Mutating a nanobody against a MarR family regulator

The starting design was a 112-residue nanobody set against a largely helical site on a putative MarR family transcriptional regulator from Eubacteriales. The structures and binding effects described here, however plausible, were all computed rather than measured. Residues are numbered sequentially along each chain, not by an antibody scheme.

Target sequence: MNCTSGFKIALLIKEINSKINYKVTEELKNIGLTVPQITAIKFIAHRKKVTVSELSEEMSVTKATVSGILNRLENMNIIKRIRSNEDKRIVYIVFSDEGLSLAKDIKHIMNNCFENIFSNVSKEDLISIDNHLSSLLKVVEKHL

Starting nanobody: EVQLVESGGGLVQAGGSLRLSCVASGIISEMKPMAWYRQPPGNERDWVATILSSHRIYADSVKGRFTVSRDNAKNTLYLQMNSLEPEDTATYYCWDIDNHIWGQGTLVTVSS

Co-folded model of the target and the binder:
Amino acid sequence: MNCTSGFKIALLIKEINSKINYKVTEELKNIGLTVPQITAIKFIAHRKKVTVSELSEEMSVTKATVSGILNRLENMNIIKRIRSNEDKRIVYIVFSDEGLSLAKDIKHIMNNCFENIFSNVSKEDLISIDNHLSSLLKVVEKHL
Amino acid sequence: EVQLVESGGGLVQAGGSLRLSCVASGIISEMKPMAWYRQPPGNERDWVATILSSHRIYADSVKGRFTVSRDNAKNTLYLQMNSLEPEDTATYYCWDIDNHIWGQGTLVTVSS
């Protein structure tokens, strides 16, 4: 095989990821959340607590834009702001108790969406895909 | 397999109230995400409200006037609509998010 075959594989991975992300985003928009809100919730869920600066950097938007998103999430009782006792210049964004439950609901919707995408694929074919993708990941990791 | 049947629509004057019901043939658990949509005459369906395990989310146009709730013992989803306006005139549908199933709809007409 030559570099043309490897390039085709790289393009397929990019396109598959893009199409799956599009489908998941459309499912989550149906519950009335905006894309920026979903993105912020995902980062907060991953990090447990974050600053506005960290969210601005991760989301590639201005701090003013992040603050607007967070204000709406706070009004929905999804997040709360906690000022650091150690450095009062620092304000952390964390989930409220209700926000933790919402993150679980979002995870449920996402998992259901993935299961629907693959619902017509046999178990044998899913195992084969998993094996080949796992092997591909090892190939890529070897060159990092 | 899951069927949804809306009821409670009708003609009401502006400022009035209605409560819509959506009865499911299957179980509506607290973990099952459900939504209300509406279709104004000659327009596409618009999202109205979503009920999740601990959150209820509303479109800006209905916030403060509409309340979504559920009764798991009766497998029923509710939409309480207060302070109705002529712009709320639409066919209202409940939506099973996981299964992508719509009910048949119930017509709400709000007169001036």

The nanobody's CDR2 lay along the target helix bearing Glu98, Ser101, Leu102 and Asp105, while CDR1 and CDR3 met His108, Ile109 and Asn112 farther along it. Framework residues Tyr37 and Trp47, together with Thr50 and Ile97, covered the target's Asn30, Ile31 and Gly32, where another helix runs into a loop. This design was the first template, meaning the best so far, from which each variant was made and against which it was judged.

1. Here lysines in place of Thr50 and Ile57, both in CDR2, lowered predicted binding sharply. The variant had no reliable placement on the target, so only the old contacts offered clues. Thr50 had touched the target's Ile31 and hydrogen-bonded to its backbone, and Ile57 had rested against the target's Leu33 and Met76. Long, charged side chains probably suited these greasy surroundings poorly, though either mutation could have been responsible.

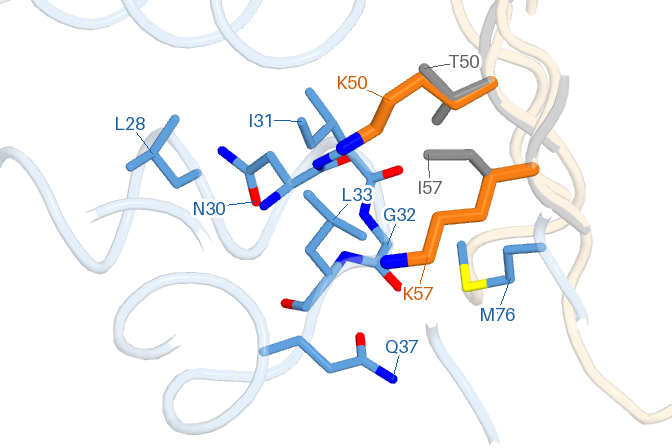
Lysines in place of Thr50 and Ile57, laid onto the template's pose near target Ile31, Leu33 and Met76, with old side chains gray, new ones orange and target residues blue. Throughout, dashed lines are the polar contacts of just the one model drawn; only those that persist from model to model count as bonds in the text.

2. Due to alanine in place of Leu52 in CDR2, the predicted interaction was badly undermined, and no convincing complex emerged. Leu52 had leaned against the target's Asp105. Since this was a single mutation, the loss belonged to position 52. The leucine's bulk may have filled space at the interface or supported the shape of the loop.

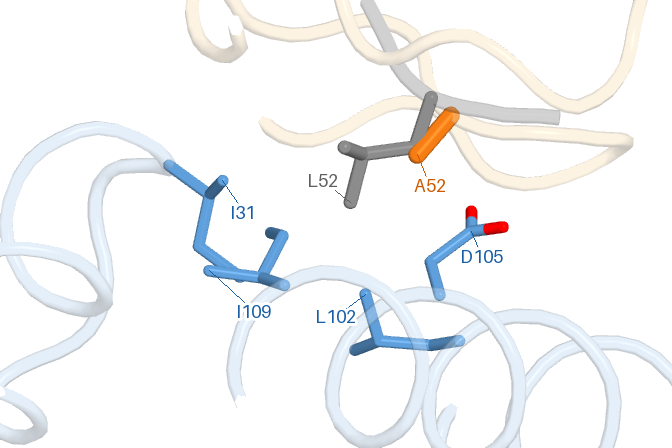
Alanine in place of Leu52, with target Ile31, Leu102, Asp105 and Ile109.

3. What lysine in place of Thr50 and glutamate in place of Leu52 did to predicted binding was weaken it greatly. The binding mode again became uncertain. In the old arrangement, the glutamate would have brought negative charge toward the target's Asp105, and the lysine would have crowded the backbone of its Ile31. Both were plausible liabilities, and this variant could not separate them.

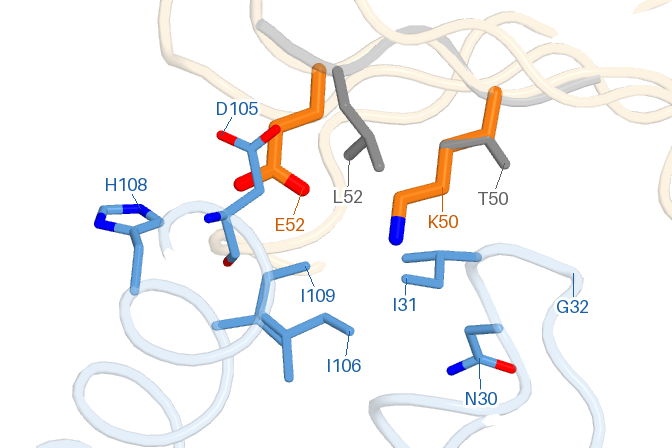
Lysine in place of Thr50 and glutamate in place of Leu52, laid onto the template's pose near target Ile31 and Asp105.

4. Honestly, the mutant with isoleucine in place of Pro33 and tyrosine in place of Ile57 looked like a long step backward in the prediction. It settled into no dependable position. Pro33, in CDR1, had touched the target's His108 and Ile109. Branching close to the backbone there, or a large aromatic ring beside the target's Leu33 and Met76, might have fitted badly.

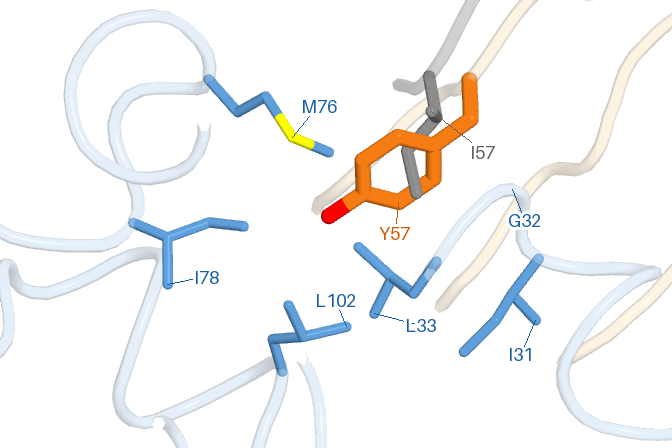
Tyrosine in place of Ile57, with target Leu33, Met76, Ile78 and Leu102.

5. Here alanine in place of Pro33 and glycine in place of Ser54 cut predicted binding severely, leaving the docking unresolved. Ser54, in CDR2, had hydrogen-bonded to the target's Ser101 and the backbone of its Glu98, which glycine had no hydroxyl to do. Both mutations also allowed more backbone freedom, so looser loops may have contributed.

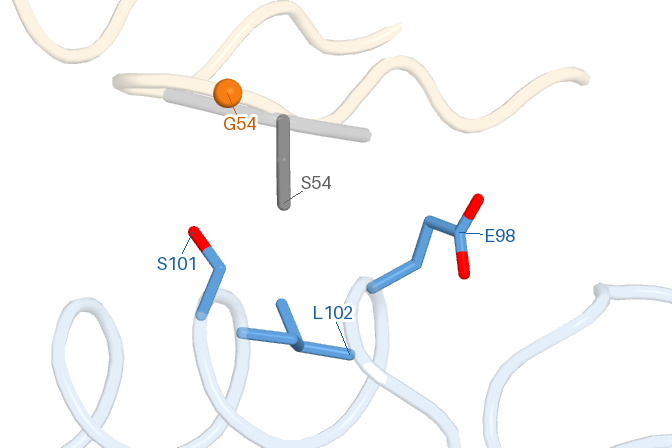
Glycine in place of Ser54, with target Glu98, Ser101 and Leu102.

6. With serine in place of Thr50 and proline in place of Leu52, the modelled interaction was heavily undermined. No trustworthy arrangement was found. Serine retained a hydroxyl that could in principle reach the backbone of the target's Ile31. Proline was the likelier culprit, since it removed the leucine's reach toward the target's Asp105 and constrained the backbone, but the two were not tested apart here.

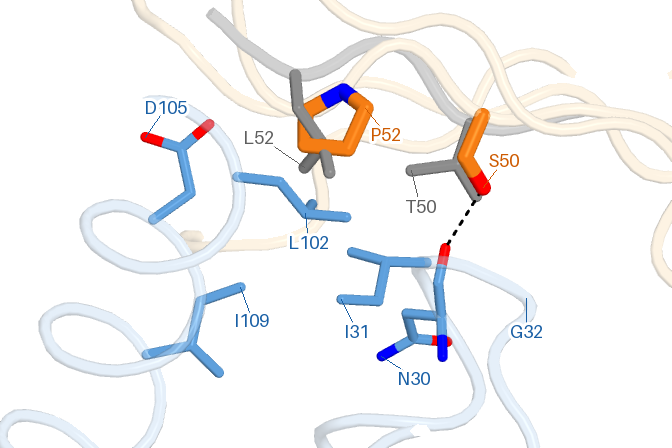
Serine in place of Thr50 and proline in place of Leu52, with target Ile31, Leu102 and Asp105.

7. What isoleucine in place of Leu52 and threonine in place of Ser54 did was weaken predicted binding drastically, leaving no credible complex to inspect. Both mutations preserved the general chemistry but added a branch next to the backbone. That suggested shape mattered where CDR2 met the target's Glu98, Ser101 and Asp105. The starting design remained the template.

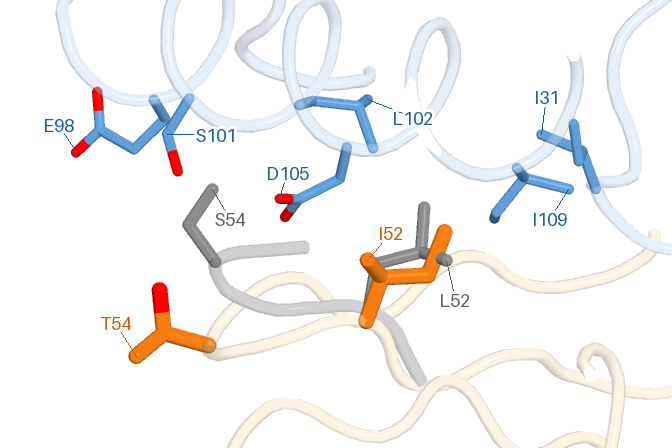
Isoleucine in place of Leu52 and threonine in place of Ser54, with target Glu98, Ser101 and Asp105.

8. The mutant with threonine in place of Ser53 and leucine in place of Asp98 looked like an improvement in predicted binding. Thr53, in CDR2, kept both side-chain and backbone hydrogen bonds to the target's Asp105 but gave up the one to Ser101. Leu98, in CDR3, traded the aspartate's contacts with the target's His108 for one with Ile109, while still touching Asn112 and bonding to it through the backbone. The binder's Trp95 also reached target Asn30, and its Pro33 left target His108. Covering an isoleucine with a nonpolar side chain plausibly helped, although the credit belonged to the pair. Both went into the new template.

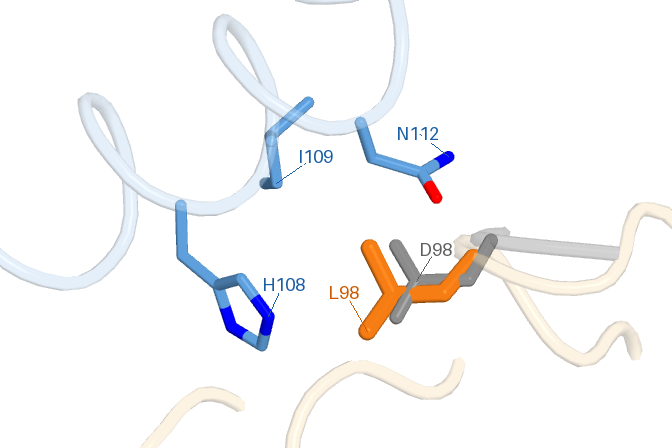
Leucine in place of Asp98, with target His108, Ile109 and Asn112.

9. Here proline in place of His55 in CDR2 raised predicted binding. The histidine had hydrogen-bonded to the backbones of the target's Met76 and Glu98 and touched Ile78 and Glu98. Proline gave these up and nestled against target Ser101 and Leu102, while the binder's Ser54 released Ser101 and gained a bond to the target's Glu98 side chain. A compact ring that stiffened the turn was apparently worth more than the histidine's hydrogen bonds. Pro55 was carried forward.

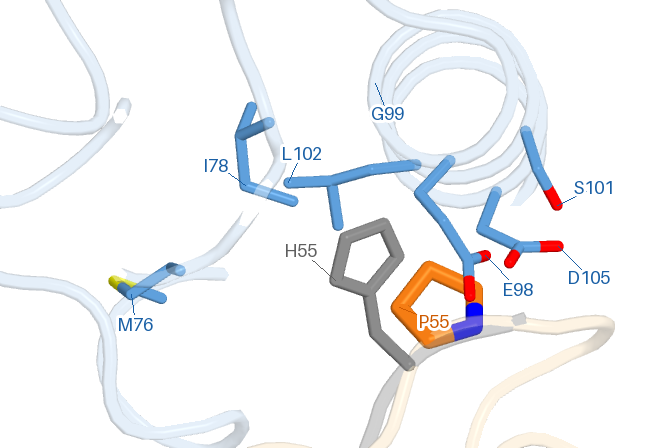
Proline in place of His55, with target Met76, Ile78, Glu98, Ser101 and Leu102.

10. Due to aspartate in place of Pro55, the predicted interaction was seriously undermined. The aspartate left the target's Ser101 and Leu102, touched its Glu98 and sat close to the like charge of its Asp105. The binder's Ser54 swapped target Glu98 back for Ser101. Repulsion from this acidic stretch of helix, together with the loss of the ring, was a reasonable explanation. The template kept its proline.

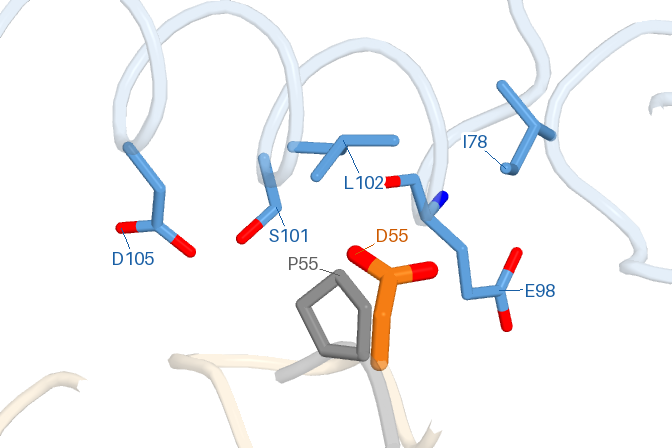
Aspartate in place of Pro55, with target Glu98, Ser101, Leu102 and Asp105.

11. What leucine in place of Pro55 and valine in place of Ile57 did to computed binding was weaken it considerably. Leu55 still touched the target's Leu102 but not Ser101. The shorter Val57 lost target Leu33 and Met76 and only grazed Ile31 and Gly32. Nearby contacts shifted too: the binder's Thr50 moved its hydrogen bond from the backbone of target Ile31 to that of Asn30, Tyr37 switched to the Asn30 side chain, and Leu52 met target Ile31 as Trp47 left it. The nanobody seemed to have slipped, suggesting that nonpolar character alone was not enough at these two positions.

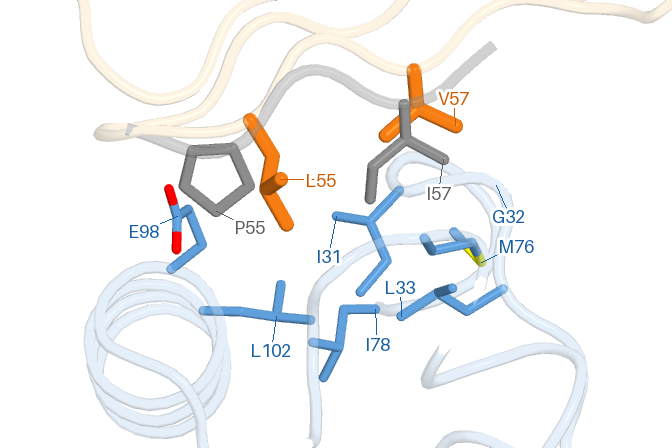
Leucine in place of Pro55 and valine in place of Ile57, with target Ile31, Gly32, Leu33, Met76 and Leu102.

12. Honestly, the mutant with leucines in place of Pro33 and Ile57 looked like a step forward in the prediction. The binder's new Leu33 kept the contact with target Ile109 and extended to Asp105. Leu57 stayed against the target's own Leu33 but let go of Met76. The binder's Ile97 also reached target Ile109, while its Lys63 came near the like charge of target Arg72. Fuller coverage of Ile109 may have outweighed those costs. Leucine, which branches farther out than isoleucine or valine, perhaps fitted better, though neither mutation was tested alone. Both joined the template.

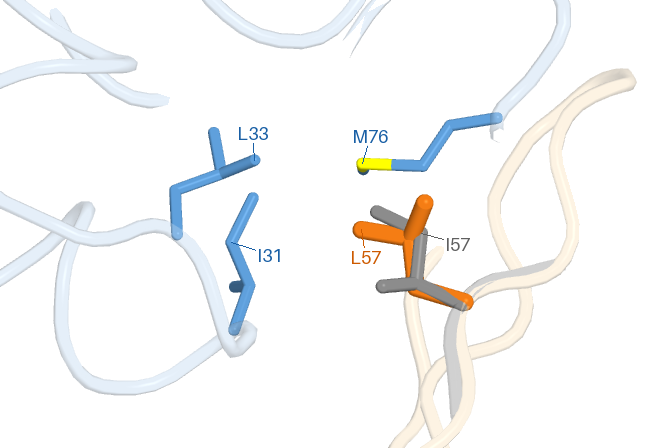
Leucine in place of Ile57, with target Ile31, Leu33 and Met76.

13. Here valine in place of Met31 and lysine in place of His100 kept predicted binding about steady. Position 31, in CDR1, made no lasting contact with either side chain. In CDR3, Lys100 turned the histidine's hydrogen bond with target Glu27 into a salt bridge. Such pairs often gain little at an interface's edge, where water competes for both charges. Neither mutation was kept.

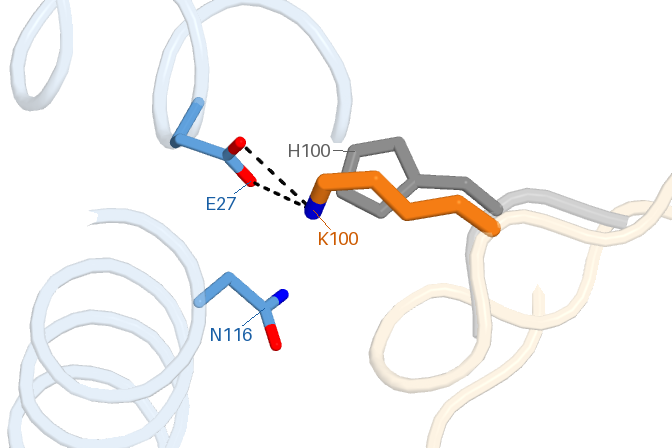
Lysine in place of His100, with target Glu27 and Asn116.

14. With valine in place of Met31 and lysine in place of Ser54, the predicted interaction was essentially undisturbed. Val31 again stayed clear of the target. Lys54 lost the serine's hydrogen bond to target Glu98 and lay against Ser101, forming no salt bridge. The binder's Leu33 and Leu52 also lost touch with target Asp105, and its Pro55 with Ser101. The contacts did not explain why this cost so little, and the template stood.

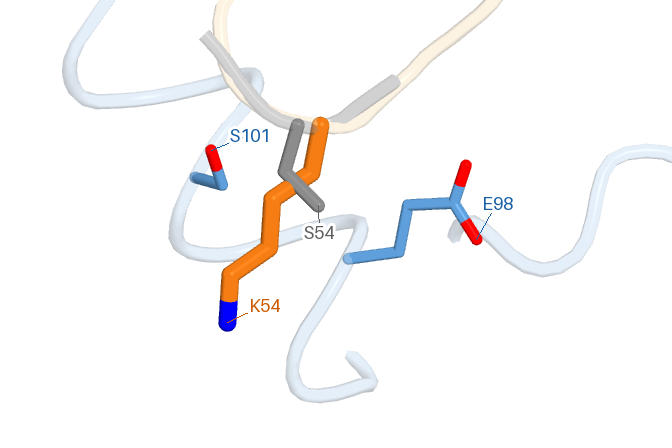
Lysine in place of Ser54, with target Glu98 and Ser101.

15. What serine in place of Thr50 did to predicted binding was leave it much as it was, so threonine stayed. Serine still touched the target's Ile31 and bonded to its backbone, implying that the methyl group was dispensable. This pointed further toward Pro52 as the trouble in variant 6, albeit on a different template. The binder's Lys63 moved away from target Arg72, and its Leu52 from target Asp105, hinting that Leu52 mattered for more than that one contact.

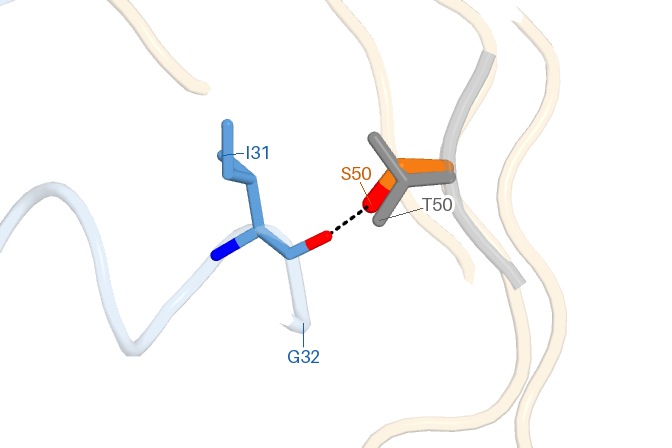
Serine in place of Thr50, with target Ile31 and Gly32.

The best design overall was variant 12, carrying Leu33, Thr53, Pro55, Leu57 and Leu98. It was predicted to bind far better than the start, with a confidently modelled interface. In that complex, its Leu98 also touched target His108, and its framework Asp60 formed a salt bridge with target Arg72.

Final nanobody: EVQLVESGGGLVQAGGSLRLSCVASGIISEMKLMAWYRQPPGNERDWVATILTSPRLYADSVKGRFTVSRDNAKNTLYLQMNSLEPEDTATYYCWDILNHIWGQGTLVTVSS

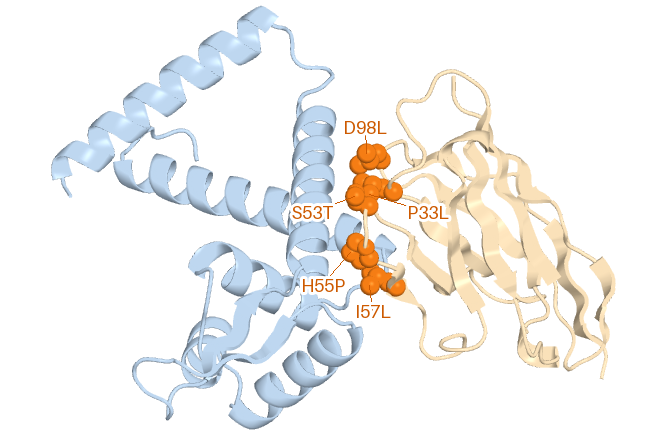
The whole final complex, with the target pale blue, the nanobody pale orange and the side chains that differ from the start as orange spheres.

The predictions favored a binder that covered the target's Ile109 and Ile31 with nonpolar side chains: leucines at binder positions 33 and 98, Ile97 spanning both sites, and Trp47 beside Ile31. They favored leucine at 57 against the target's Leu33, a small hydroxyl at 50 for the Ile31 backbone, threonine at 53 bonding to target Asp105, and proline at 55 against target Ser101 and Leu102. Leucine at 52 was best left alone, since every variant that replaced it fared far worse. Binder positions 31, 54 and 100 tolerated some change on the last template, though added positive charge brought no clear gain. The clearest things to avoid were alanine at 52 and an acid at 55, near the target's Glu98 and Asp105. Lysine at 50, and lysine, tyrosine or valine at 57, were also suspect, but each was tried only alongside another mutation.